The binder covered a patch of the Amphi-Trp domain-containing protein from a Chloroflexota bacterium where two helical stretches, both bearing basic side chains, lay beside a loop with a glycine between two glutamates. The binder itself was a miniprotein of 63 residues that met this surface with two helices.

Target sequence: MPTFDIVSIGEARANSATGKRAALLQEYIGYIQRVAPGEAGKLEAGEGETTQAIRRRLNAAAEALGKKLDVRRSATTVYFWTSDGRRRGRPRKNPVA

Starting binder sequence: HMTKKELYGILQVINAMFDVLEYLESLLDMGSGEGREIVRILRSIKNFLEEIEEEVEAMLRAQ

Predicted complex (target, then binder):
Amino acid sequence: MPTFDIVSIGEARANSATGKRAALLQEYIGYIQRVAPGEAGKLEAGEGETTQAIRRRLNAAAEALGKKLDVRRSATTVYFWTSDGRRRGRPRKNPVA
Amino acid sequence: HMTKKELYGILQVINAMFDVLEYLESLLDMGSGEGREIVRILRSIKNFLEEIEEEVEAMLRAQ
């Protein structure tokens, strides 16, 4: 027998497949936005995760932000960083590098 | 009762299916009505794959 309960429409939407997918997208958007220029993000795959899925989620989030990511993947880890969006050319030299 | 090895195998198949669907999307002409309709269907299939993926991931976490 099913159980029955009453929830808000907002809760129902958030827990639906569409709502869960949107929340996952926002999670990955958050990861990208927390990485400053000159830094890289590091995501380690946990139990039940694959680095292919993590890369796919990163690419979707980057597309939603209109940003270009460089993504490097190992068996357990995904590294990523944003391109600065500048026109073609050499990267700028670091004054201390 | 599925083993961790079997569940990770399913995830690898799911990853391959995403690659195929994304390739198919890249071949379609978004300027045509037929192309746009097929892309809409392919995206619906990808949403289903995400649901299956979430279930398999949850099964792995429960072990």

All structures and binding outcomes here were computer predictions, not measurements. Each design was compared with its parent, the best binder up to that point.

## Design 1: F18->N

The mutation F18->N scored level with the starting binder, which remained the parent. On the binder's first helix, phenylalanine had rested against target R56, and asparagine did the same. That contact apparently did not require an aromatic ring.

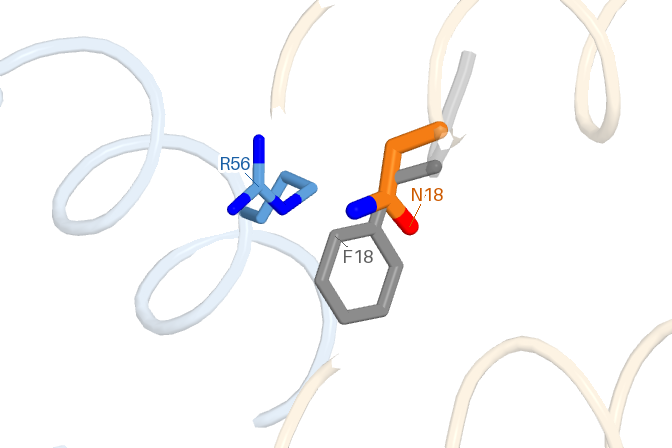
F18->N beside target R56, with the old side chain in gray, the new one in orange and the target in blue. Dashes in these pictures mark polar contacts in a single prediction; some don't hold up in repeat predictions, and the text doesn't count them.

## Design 2: E51->K

With E51->K, on the second helix, the design scored about the same as the parent and was set aside. Glutamate had packed against target A17, whereas lysine only grazed target R21. Such tolerance of a charge reversal suggested that the position contributed little in this parent.

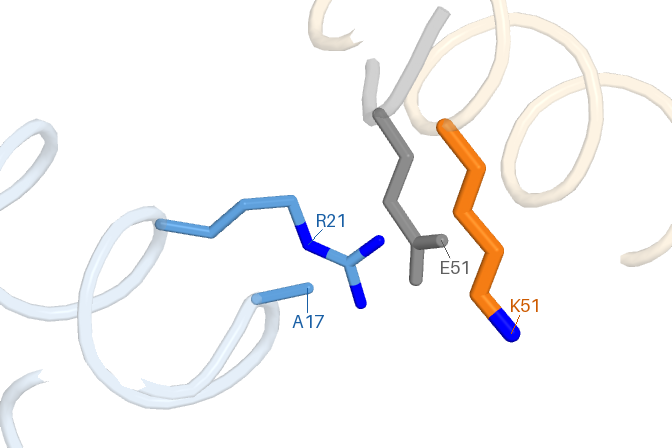
E51->K with target A17 and R21.

## Design 3: L60->V

L60->V scored above the parent and was carried forward. Near the end of the second helix, leucine and valine both lay against G48 in the target loop. Glycine leaves the backbone exposed, and a compact side chain may have settled there more easily, although the unchanged contact did not explain the gain.

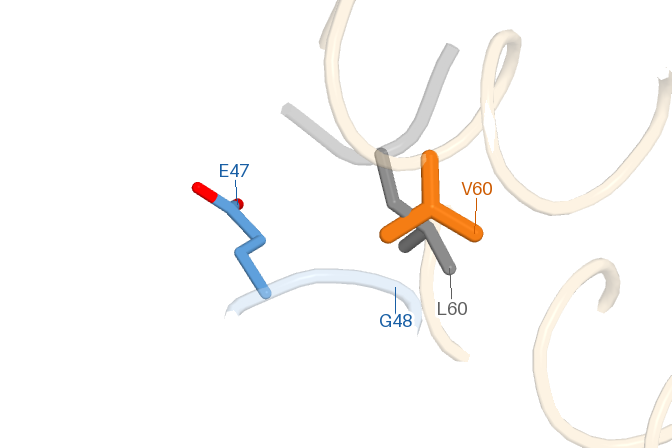
L60->V near target E47 and G48.

## Design 4: E54->I

The design carrying E54->I scored far above its parent and replaced it. Glutamate, on the second helix, had merely brushed target R21, but isoleucine packed against target K20, R21 and L24. Nearby, binder E51 gained packing against target R21, and binder E55 formed a salt bridge with target K20.

Lysine and arginine carry their charges at the ends of hydrocarbon stems. Together with a leucine, those stems can form a nonpolar patch on a basic surface, and a good fit to that patch probably accounted for the gain.

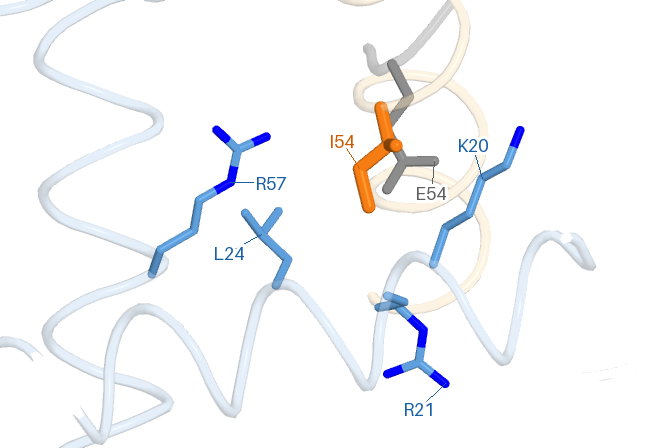
E54->I among target K20, R21, L24 and R57.

## Design 5: E51->K

Made in the new parent, E51->K again scored about even and was not kept. Glutamate now packed against target A17 and R21 and formed a salt bridge with the arginine. Lysine preserved the packing and exchanged the bridge for a hydrogen bond to target T18, which may have offset the loss.

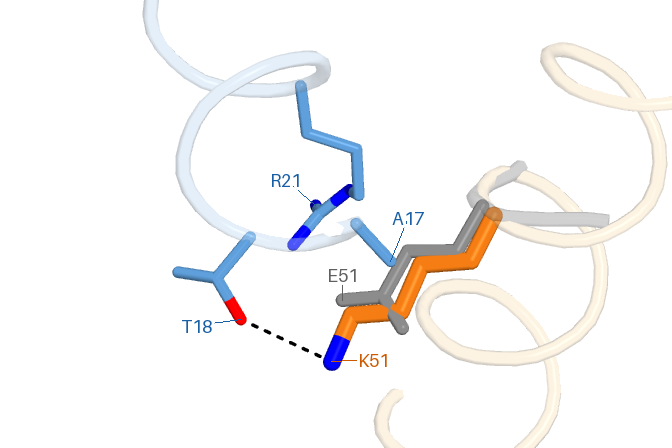
E51->K alongside target A17, T18 and R21.

## Design 6: N15->Y + I54->W

Together, N15->Y + I54->W scored far below the parent, and both were dropped. On the first helix, tyrosine kept asparagine's hydrogen bond to target T50 and packed more widely, but lost the bond to target R56. Tryptophan retained isoleucine's partners and also reached target A17.

Other contacts shifted as well: binder Y8 moved its packing from target G48 to T50, and binder E55 lost its salt bridge to target K20. The larger rings may have displaced the binder, but neither mutation could be blamed alone.

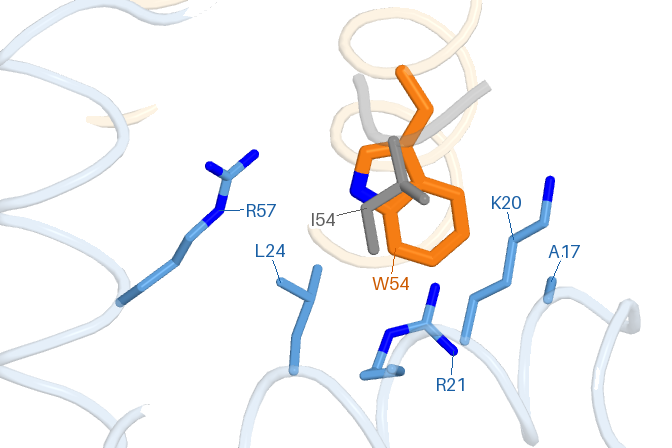
I54->W with target A17, K20, R21, L24 and R57.

## Design 7: L11->Y

L11->Y, on the first helix, scored far below the parent and was discarded. Leucine had lain against target T50. Tyrosine kept that contact, packed against target G48 and bonded to its backbone. However, binder N15 lost its hydrogen bond to target T50, while binder E57 and R61 lost their packing against the target loop. The ring seemed to gain its contacts at its neighbours' expense.

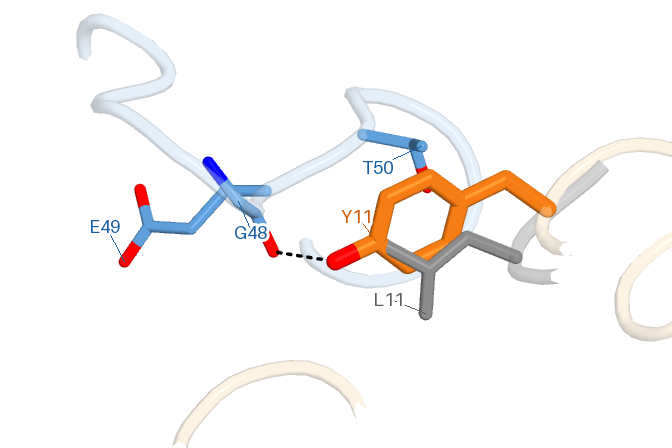
L11->Y beside target G48, E49 and T50.

## Design 8: E57->Q

The score changed little with E57->Q, so the parent stayed. Glutamate, on the second helix, had packed against target G48 and formed a salt bridge with target R57. Glutamine kept the packing and made hydrogen bonds to that arginine and to the glycine's backbone. A neutral polar group of similar shape appeared able to stand in for the charge.

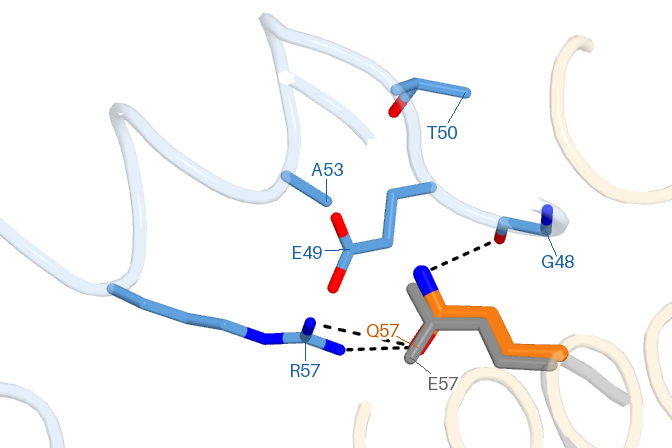
E57->Q with target G48, E49, T50, A53 and R57.

## Design 9: V60->I

V60->I scored on a par with the parent, and valine was retained. Both side chains rested on target G48. Valine and isoleucine branch at the beta carbon, unlike the original leucine, so branching close to the backbone may have mattered more than size.

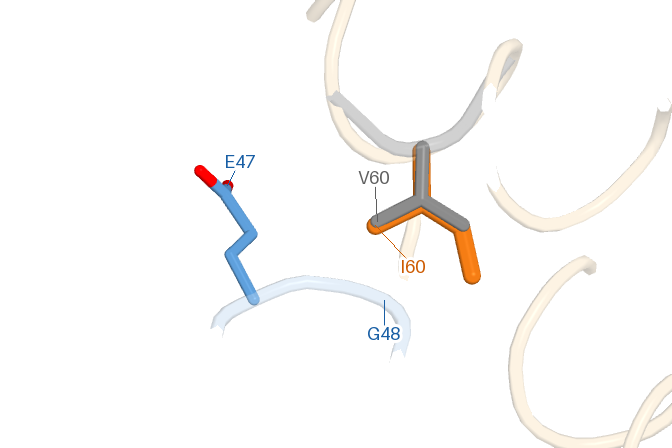
V60->I next to target E47 and G48.

## Design 10: N15->F + L27->K

The pair N15->F + L27->K scored below the parent and went no further. Phenylalanine packed against target T50 and Q52 but could not supply asparagine's hydrogen bonds to target T50 and R56. Binder position 27, also on the first helix, made no lasting target contact with either side chain. The missing bonds were a plausible cause, though the mutations were not tested separately.

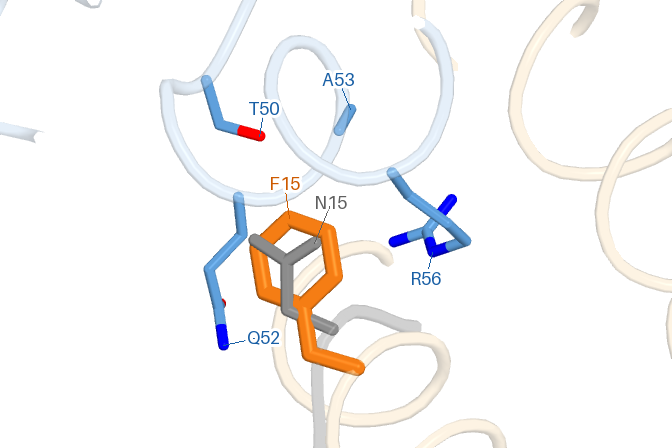
N15->F among target T50, Q52, A53 and R56.

## Design 11: E50->Q + E51->D

Combining E50->Q + E51->D on the second helix gave a design that scored above the parent and succeeded it. Binder Q50 still packed against target R21 but gave up the salt bridge that glutamate had made with target R57. Binder D51 kept the contact with target A17 and the salt bridge to target R21, while no longer packing against that arginine. These contacts offered no clear reason for the gain, and the credit belonged to the pair.

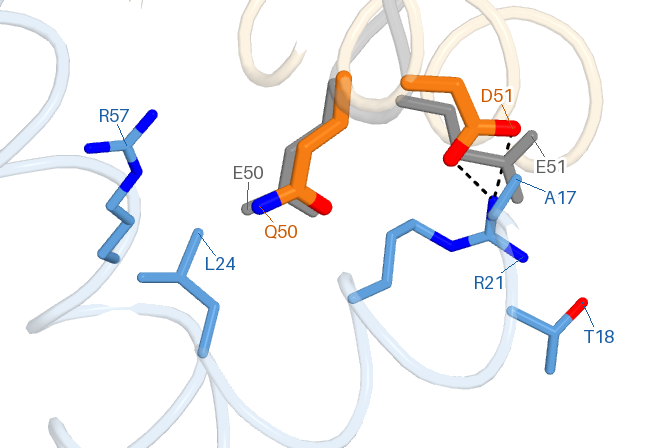
E50->Q + E51->D with target A17, T18, R21, L24 and R57.

## Design 12: I54->Y

With I54->Y the design scored far below the new parent, so isoleucine stayed. Where isoleucine had spanned target K20, R21 and L24, tyrosine packed only against the lysine, and binder D51 lost its contact with target A17. Binder L11 and Q12 gained contacts with target T50 and Q52, respectively, without making up the difference. A long, flat ring with a polar tip probably fitted the patch poorly.

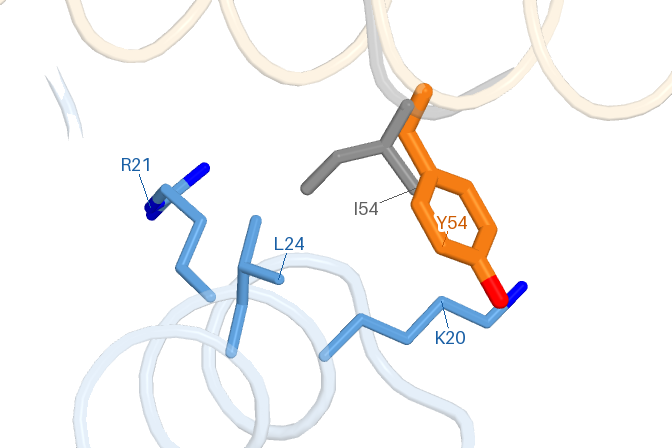
I54->Y beside target K20, R21 and L24.

## Design 13: E57->Y

E57->Y scored far below the parent and was rejected. Glutamate had linked target G48 and R57, but the tyrosine variant could not be placed reliably on the target, leaving its contacts unknown. Since glutamine had been tolerated earlier, the ring's bulk was a likelier cause than the loss of charge.

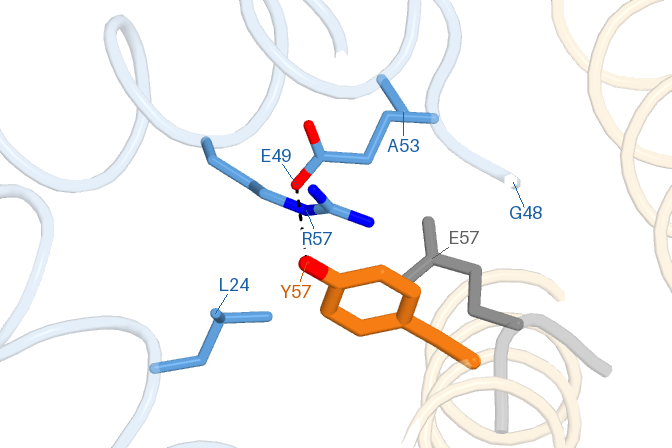
E57->Y with target L24, G48, E49, A53 and R57.

## Design 14: F18->Y + I54->V

The double mutation F18->Y + I54->V scored far below the parent, and neither change was kept. Tyrosine lay against target R56 as phenylalanine had. Valine lost isoleucine's packing and only skimmed target L24 and R57. Binder Q50 shifted from target R21 to L24, and binder D51 lost its contact with target A17. Valine may have been too short to fill the patch, although a cost from the tyrosine could not be excluded.

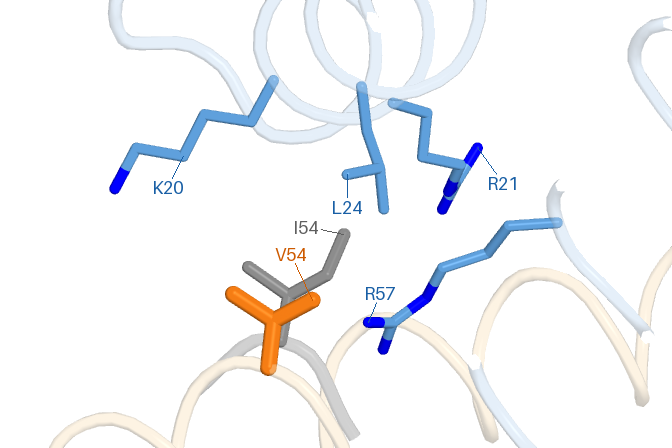
I54->V near target K20, R21, L24 and R57.

## Design 15: E53->F + R61->N

For E53->F + R61->N, both on the second helix, the score fell far below that of the parent, which was retained. Binder E53 had formed salt bridges with target R56 and R57, and binder R61 had packed against target E47. No trustworthy arrangement of the mutant complex emerged. Removing an acid paired with two arginines was plausibly costly, but its effect was not isolated.

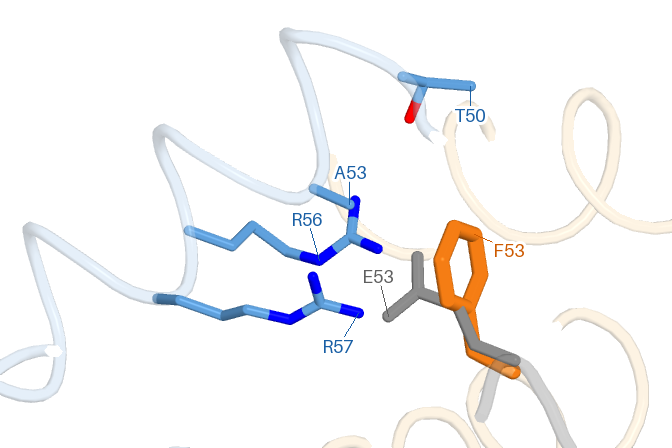
E53->F with target T50, A53, R56 and R57.

## Design 16: R43->Q

R43->Q scored much like the parent and was not adopted. Neither side chain made a persistent contact with the target, consistent with this position on the second helix lying outside the interface.

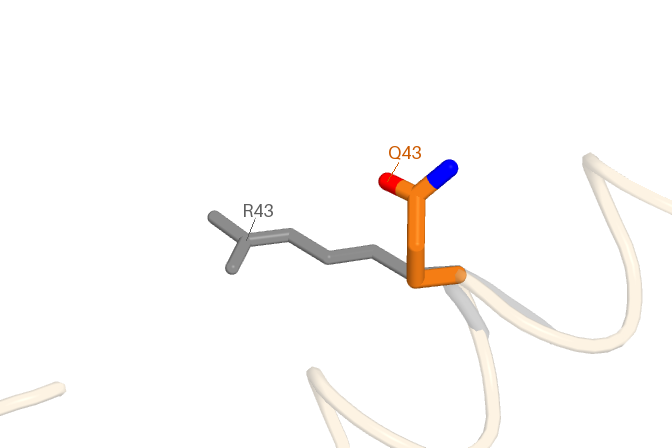
R43->Q, with no target residue near enough to be drawn.

## Design 17: E57->Q + R61->Y

Bearing E57->Q + R61->Y, this design scored far below the parent and was set aside. Glutamine made hydrogen bonds to target R57 and the backbone of target G48, but lost the packing against that glycine. Tyrosine exchanged arginine's packing against target E47 for a hydrogen bond to target E49, while binder L11 and V60 gained loop contacts. Because E57->Q alone had been neutral in an earlier parent, suspicion fell on the tyrosine or on the combination.

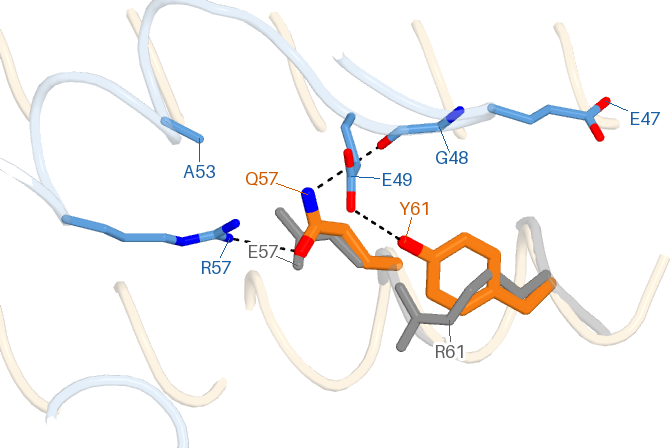
E57->Q + R61->Y with target E47, G48, E49, A53 and R57.

## The resulting binder

Design 11 was the best overall. It carried E50->Q + E51->D + E54->I + L60->V, scored far above the starting binder and had a confidently predicted interface.

Final binder sequence: HMTKKELYGILQVINAMFDVLEYLESLLDMGSGEGREIVRILRSIKNFLQDIEIEVEAMVRAQ

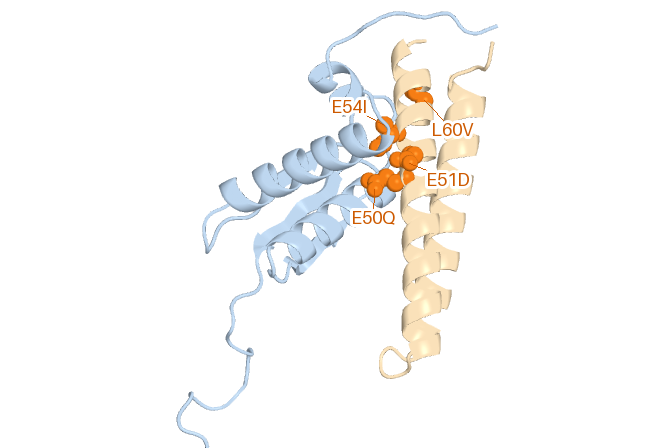
The whole final complex, with the target in pale blue, the binder in pale orange and the side chains that differ from the start as orange spheres.

The predictions most clearly favored isoleucine at binder position 54, against target K20, R21 and L24. Around it, acids met the target's basic groups: binder D51 paired with target R21, binder E55 with target K20, and binder E53 with target R56 and R57. Not every charge was needed, since binder position 57 accepted glutamine, position 51 tolerated lysine, and Q50 with D51 was preferred to two glutamates.

Along the target loop and the adjoining helix, the favored binder had a beta-branched residue at position 60 against target G48, and an asparagine at 15 hydrogen-bonded to target T50 and R56. Binder K4, Y8 and R61 also held the loop, though their individual worth was untested.

The predictions argued against tyrosine at binder positions 11, 54 and 57. Evidence from paired mutations only also cautioned against aromatic rings at 15, 53 and 61, and tryptophan or valine at 54. Overall, they favored side chains of moderate size that fitted the surface and left their neighbours' contacts intact.